Researcher: The target is a DUF982 domain-containing protein from the Rhizobium/Agrobacterium group.

Target sequence: MMVVPGDWMYGLEVWLPGQAHPVDVKSTNEASALLAERWPVTFGPAFEYALATCAAVTEGQLPAEEARQALVEAAIAVGIVCTQRVQGAPAAPRL

Starting nanobody, numbered sequentially along the chain: QVQLVESGGGLVQAGDSLRLSCAASGRTFDKDLSGWFRQALGKEREFVAVINRSGDITYYTDSVKGRFTISRDNAKNTVYLQMNSLKPEDTAVYYCARFPYYYDRRTGRLDIETYWGQGTQVTVSS

Modeller: These binders exist only on the computer, so every structure and outcome is a prediction rather than a measurement.

Researcher: What does the first step, I57L with Y59N in CDR2, do?

Modeller: The pair is expected to enhance affinity and becomes the incumbent. L57 rests on target V78, as the isoleucine did. Y59 lay against target P17 and G79, whereas N59 keeps P17 and hydrogen-bonds to the backbone of V78 and G79. A small amide plausibly suits that exposed backbone, though the mutations came together. Binder R45 also gains a salt bridge to target E13, and binder T61 a hydrogen bond to the target's G18 backbone.

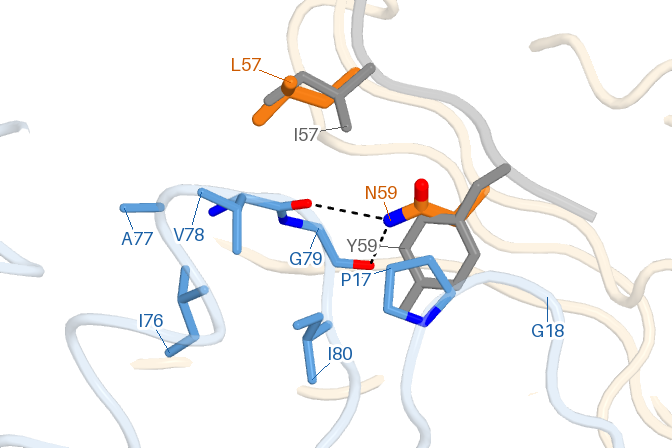
I57L and Y59N near target P17, V78 and G79, with old side chains gray, new ones orange and target residues blue. Throughout, dashed lines are the polar contacts of just the one model drawn; the discussion ignores those that don't recur across predictions.

Researcher: What about Y103G and R109D in CDR3?

Modeller: Predicted affinity is essentially unchanged, so the incumbent stays. Y103 gives up its hydrogen bond to target E73, and R109 its packing on target E65 and Q69. Both replacements only graze Q69. Binder Y101 now bonds to E73, which may compensate.

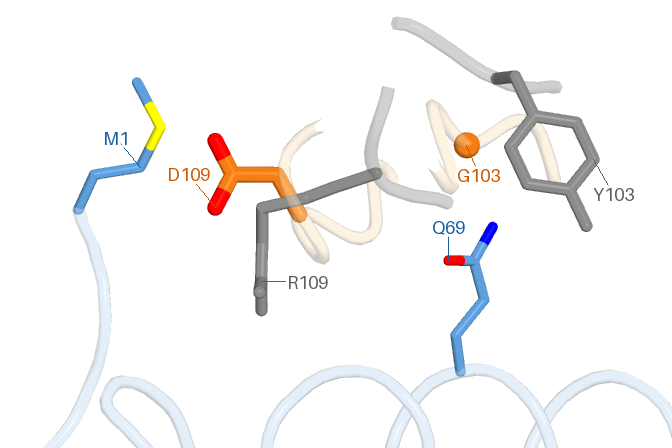
Y103G and R109D with target M1 and Q69, the old binder laid onto the new pose.

Researcher: And F99Y with T114A, also in CDR3?

Modeller: That design is expected to be a much weaker binder. F99 sat on target V81 and T83, while T114 only brushed T83. The variant has no reliable docking position, so new contacts can't be read. A hydroxyl may be unwelcome beside V81, but T114A could contribute.

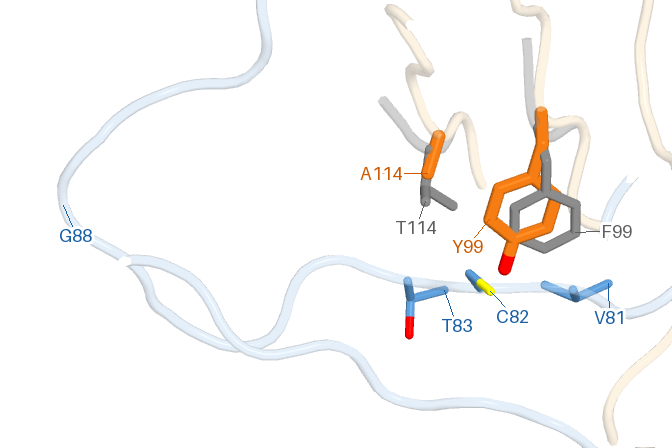
F99Y and T114A near target V81, C82 and T83.

Researcher: How does Y101F fare in the same loop?

Modeller: The predicted effect is neutral, and the tyrosine stays. Either ring leans on target I76, suggesting that this contact doesn't need the hydroxyl.

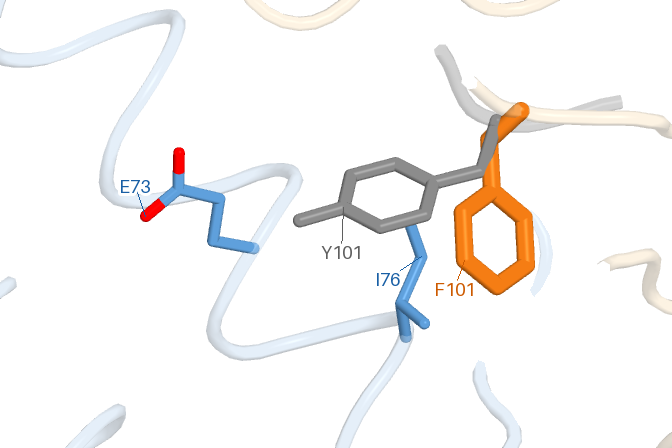
Y101F beside target E73 and I76.

Researcher: What happens with L33I in CDR1?

Modeller: It is expected to reduce affinity sharply. Leucine covers target G79 and V81, but isoleucine touches I76 instead, and the binder's R45 salt bridge and T61 hydrogen bond disappear. Both side chains are hydrophobic, so shape is the likely issue: isoleucine branches right next to the backbone.

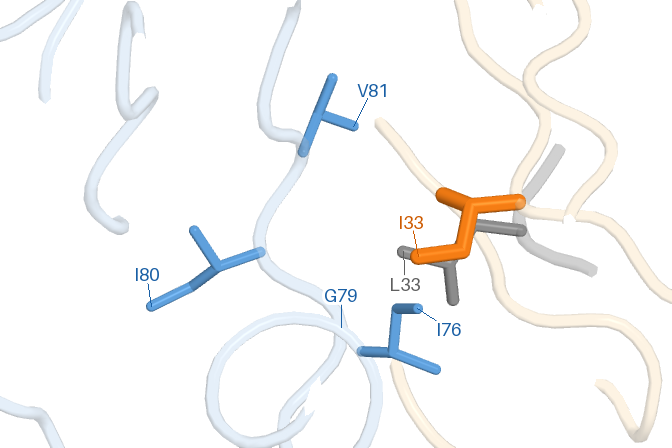
L33I among target I76, G79 and V81.

Researcher: Suppose N59Y is combined with Y101F.

Modeller: The predicted effect is negative. F101 still meets target I76, and Y59 returns to target P17 and G79 without asparagine's backbone hydrogen bonds. Since Y101F alone was neutral, the loss probably comes from position 59, which also supports a role for N59 in the first step.

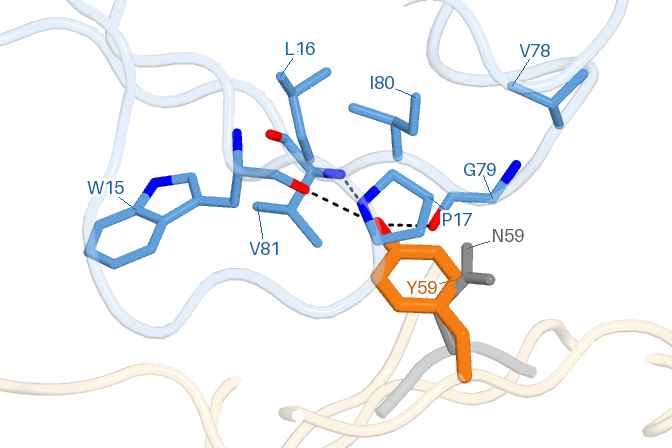
N59Y near target P17, V78 and G79.

Researcher: What comes of L33P with Y103F?

Modeller: A far weaker binder is expected. P33 keeps target V81 but loses G79, and F103, lacking the hydroxyl that bonded to target E73, has no lasting contact. The nanobody shifts, breaking the backbone bond between its F47 and target A20. Proline may distort CDR1, and it is the likelier cause because an earlier variant tolerated losing Y103.

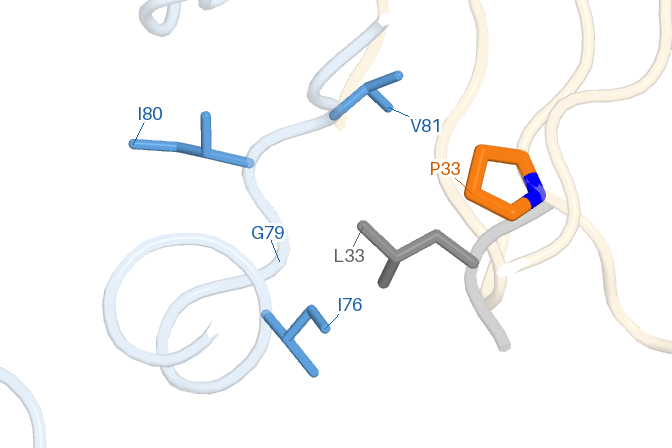
L33P with target G79, I80 and V81.

Researcher: And L33S with L57F?

Modeller: Together they are expected to lower affinity greatly. S33 no longer holds target G79 or V81, while F57 keeps target V78 and extends to G79. The binder's R45 and T61 bonds are lost again. Serine is probably too short to replace leucine, though the larger ring at 57 may share the blame.

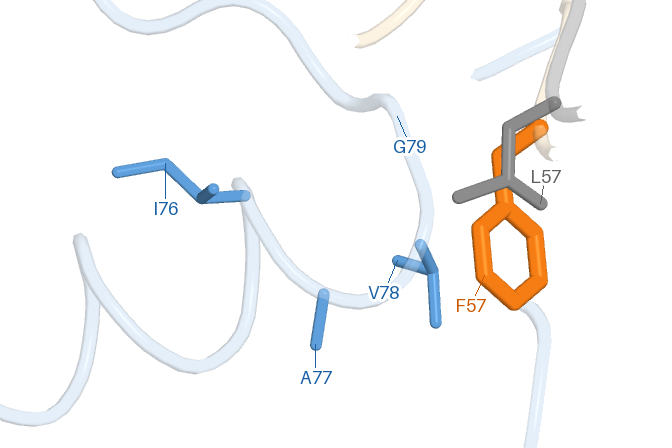
L57F beside target A77, V78 and G79.

Researcher: What does F99W do by itself?

Modeller: Its predicted effect is strongly negative. The nanobody docks differently, and the ring leaves target V81 and T83 for A56, Q61 and L62. I infer that the original site fits phenylalanine closely and can't take a bulkier ring.

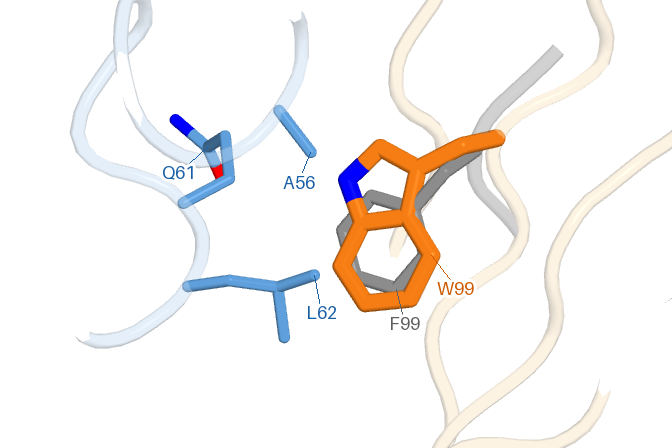
F99W with target A56, Q61 and L62, the old binder laid onto the new pose.

Researcher: How about L33D with N59Y?

Modeller: This is expected to be a considerably weaker binder. D33 retains only target V81, putting a charge against a nonpolar side chain. Y59 abandons its bonds to target V78 and G79, settling on W15 and L16 and bonding to the W15 backbone. The binder slides, and its F37 loses target W15. Either mutation could contribute.

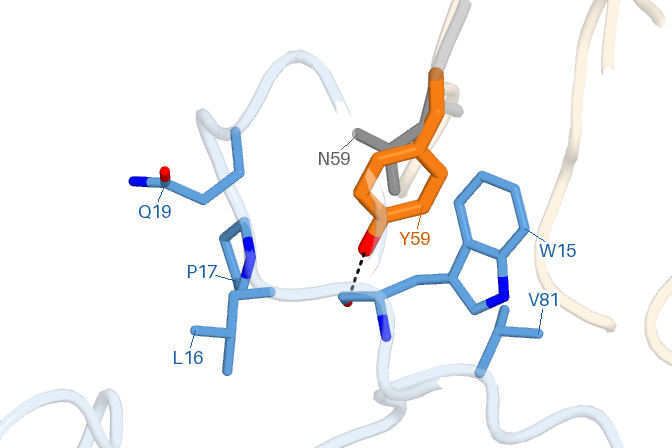
N59Y near target W15, L16 and P17, the old binder laid onto the new pose.

Researcher: What is the result of V50G in CDR2?

Modeller: It is expected to reduce affinity substantially. Valine pressed against target V81, and glycine has no side chain to do so. The binder's R45 and T61 bonds go too, as does the one from N59 to target V78. The valine probably fills a space that steadies the surrounding interface.

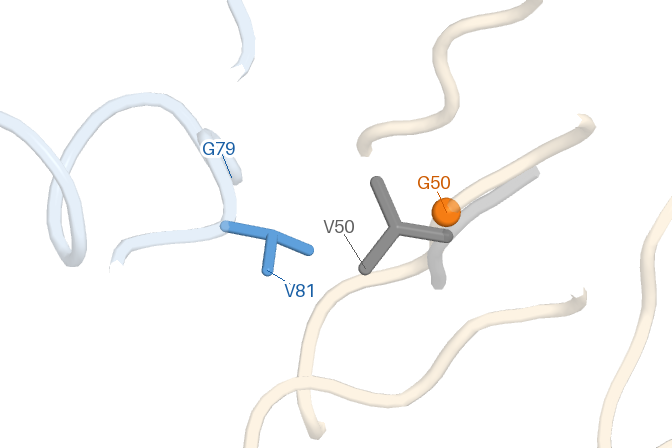
V50G beside target G79 and V81.

Researcher: And L57G, in the same loop?

Modeller: Little change in affinity is expected, and the incumbent stands. Packing on target V78 gives way to faint contact with I76, A77 and G79. The nanobody shifts, losing its F37 contact with target W15 but gaining a bond from its N52 to the target's I76 backbone. Those changes may offset each other.

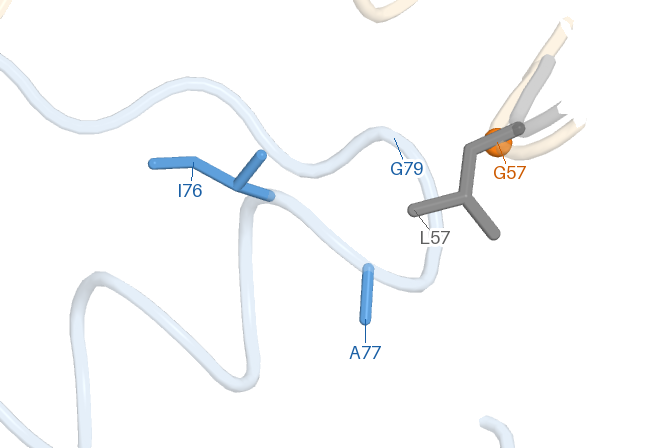
L57G with target I76, A77 and G79, the old binder laid onto the new pose.

Researcher: What about N59T with I112D in CDR3?

Modeller: The predicted effect is heavily negative. N59 bonded to the target's V78 and G79 backbone, and I112 lay on target V72, but the variant finds no dependable placement. Threonine may not reach that backbone, and aspartate is a poor partner for valine. The two effects can't be separated.

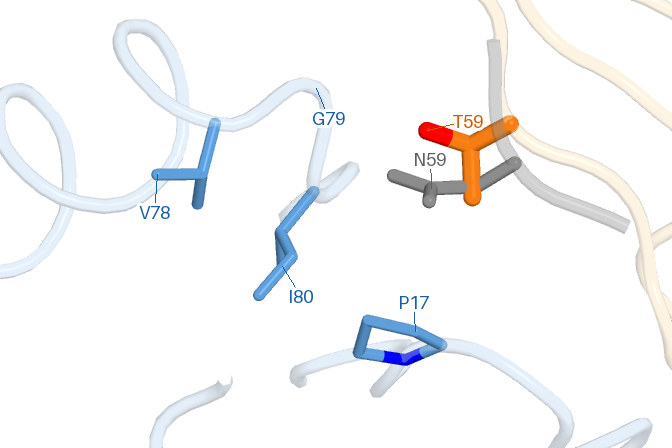
N59T near target P17, V78 and G79.

Researcher: How does L33R turn out?

Modeller: It is expected to bind about as well as the incumbent, which keeps its leucine. R33 holds target V81 without G79, and binder I112 picks up target C82. Arginine's long, flexible stem may stand in for leucine. Still, the R45, T61 and N59 bonds lost with V50G go here too, so contacts don't fully explain the tolerance.

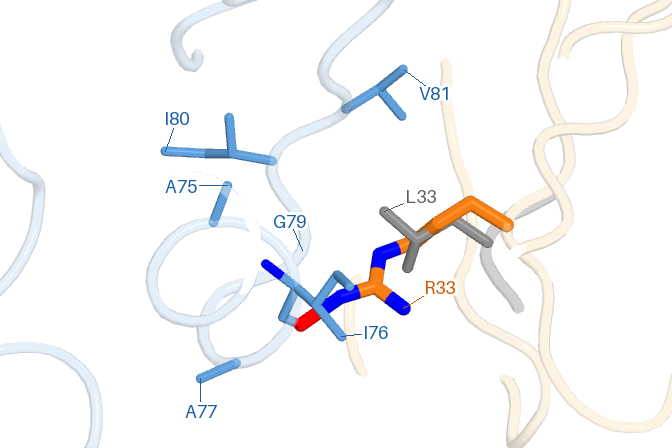
L33R among target I76, G79 and V81.

Researcher: What if N59Y comes with R109S?

Modeller: Expect a much weaker binder. The nanobody adopts another orientation, with Y59 far from its old site, against target Y49 and bonded to E73. S109 loses arginine's contacts with target E65 and Q69. Losing the N59 backbone bonds probably matters, but the drop exceeds that with N59Y and Y101F, so serine may add to it.

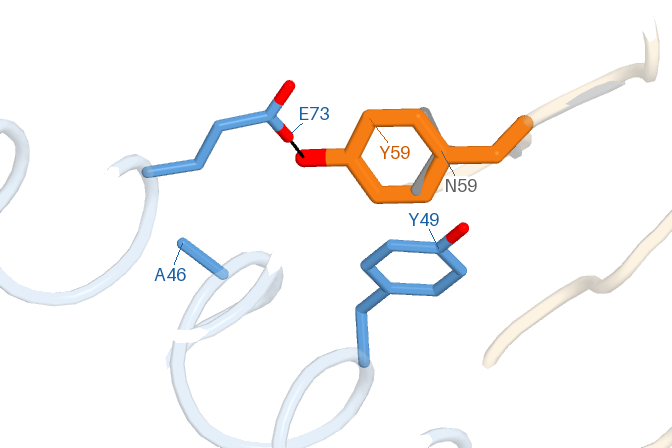
N59Y with target A46, Y49 and E73, the old binder laid onto the new pose.

Researcher: What do F29Y in CDR1 and I112M do?

Modeller: This design is expected to be a stronger binder, and it takes over as incumbent. Neither ring at 29 makes lasting contact with the target. Position 112 moves from target V72 to C82, and binder R109 gains a salt bridge to target E65. Flexible, nonpolar methionine may reach the target's strand more easily, although an indirect effect of Y29 is possible.

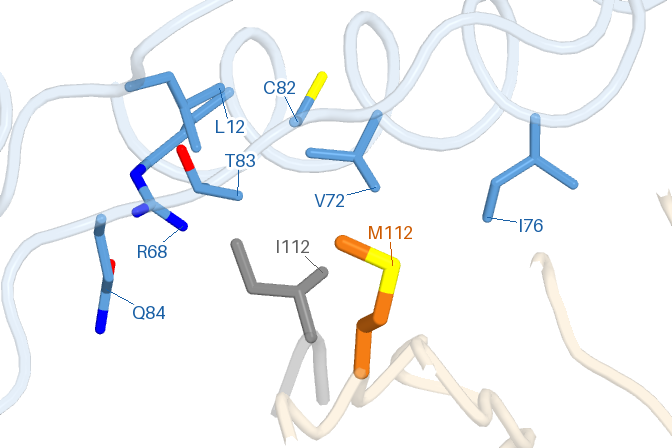
I112M near target L12, V72, C82 and T83.

Researcher: And L57Y with L110F in CDR3?

Modeller: They are expected to reduce affinity markedly. Y57 spreads from target V78 onto G79, and binder N59 loses its bonds to both. F110 trades leucine's packing on target Q69, V72 and E73 for E73 and I76, with a backbone bond to Q69. The ring at 57 may crowd the asparagine, but neither mutation is isolated.

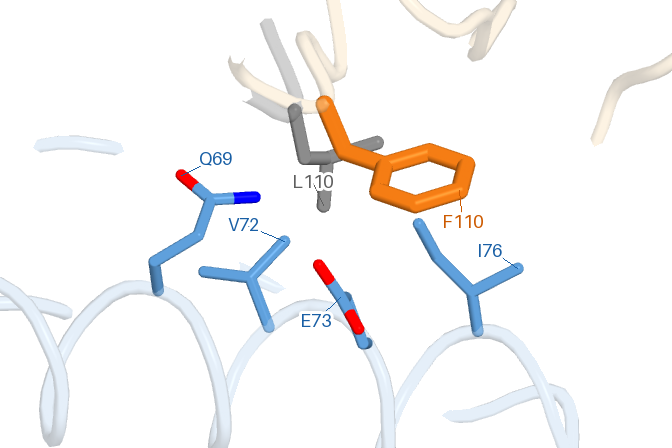
L110F against target Q69, V72, E73 and I76.

Researcher: What does P100V do in CDR3?

Modeller: The predicted effect is positive, making this the incumbent. Neither proline nor valine stays in contact with the target. However, neighbouring Y101 gains packing on target V72 and a hydrogen bond to the C82 backbone, while binder K31 forms a salt bridge with target E73. Removing proline's constraint may let the loop settle more closely.

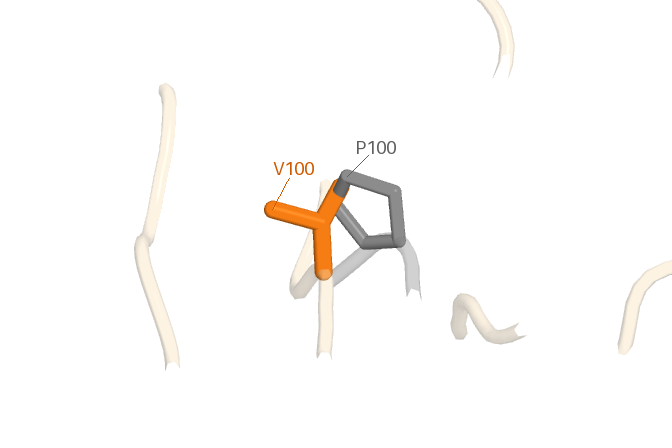
P100V, with no target residue close enough to be drawn.

Researcher: Which design is best overall?

Modeller: That one, carrying F29Y, I57L, Y59N, P100V and I112M. It is expected to be a far stronger binder than the start, and its interface is predicted with confidence.

Final sequence: QVQLVESGGGLVQAGDSLRLSCAASGRTYDKDLSGWFRQALGKEREFVAVINRSGDLTNYTDSVKGRFTISRDNAKNTVYLQMNSLKPEDTAVYYCARFVYYYDRRTGRLDMETYWGQGTQVTVSS

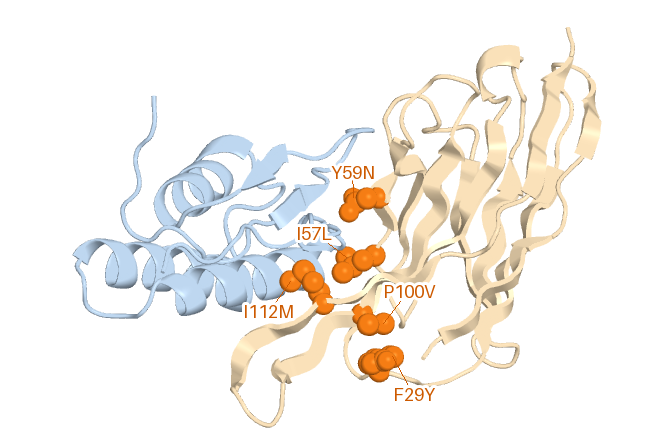
The final complex, with the target pale blue, the binder pale orange and side chains that differ from the start as orange spheres.

Researcher: So what does this target want from a binder?

Modeller: The predictions favor close-fitting nonpolar side chains around target V81: leucine at binder position 33, valine at 50 and phenylalanine at 99. Arginine is tolerated at 33. Beside them, asparagine at 59 suits the backbone of target V78 and G79, with leucine at 57 leaving it room.

The framework carries another part of the modelled interface. Binder F37 and F47 cover target W15, while F47 and residues 60 to 62 hydrogen-bond to the target's backbone at G18 and A20, though none of these was varied.

In CDR3, the predictions favor valine over proline at 100, an aromatic ring at 101 against target I76, and leucine at 110 on target Q69 and V72. Methionine at 112, which arrived with Y29, ends up on target L12, T83 and Q84. Binder K31 and Y103 supply polar partners for target E73, although Y103 appears replaceable.

They disfavor isoleucine at 33, glycine at 50, tryptophan at 99 and tyrosine at 59. On the weaker evidence of paired mutations, they also argue against proline, serine or aspartate at 33, aromatic rings at 57 or 110, threonine at 59, tyrosine at 99 and aspartate at 112.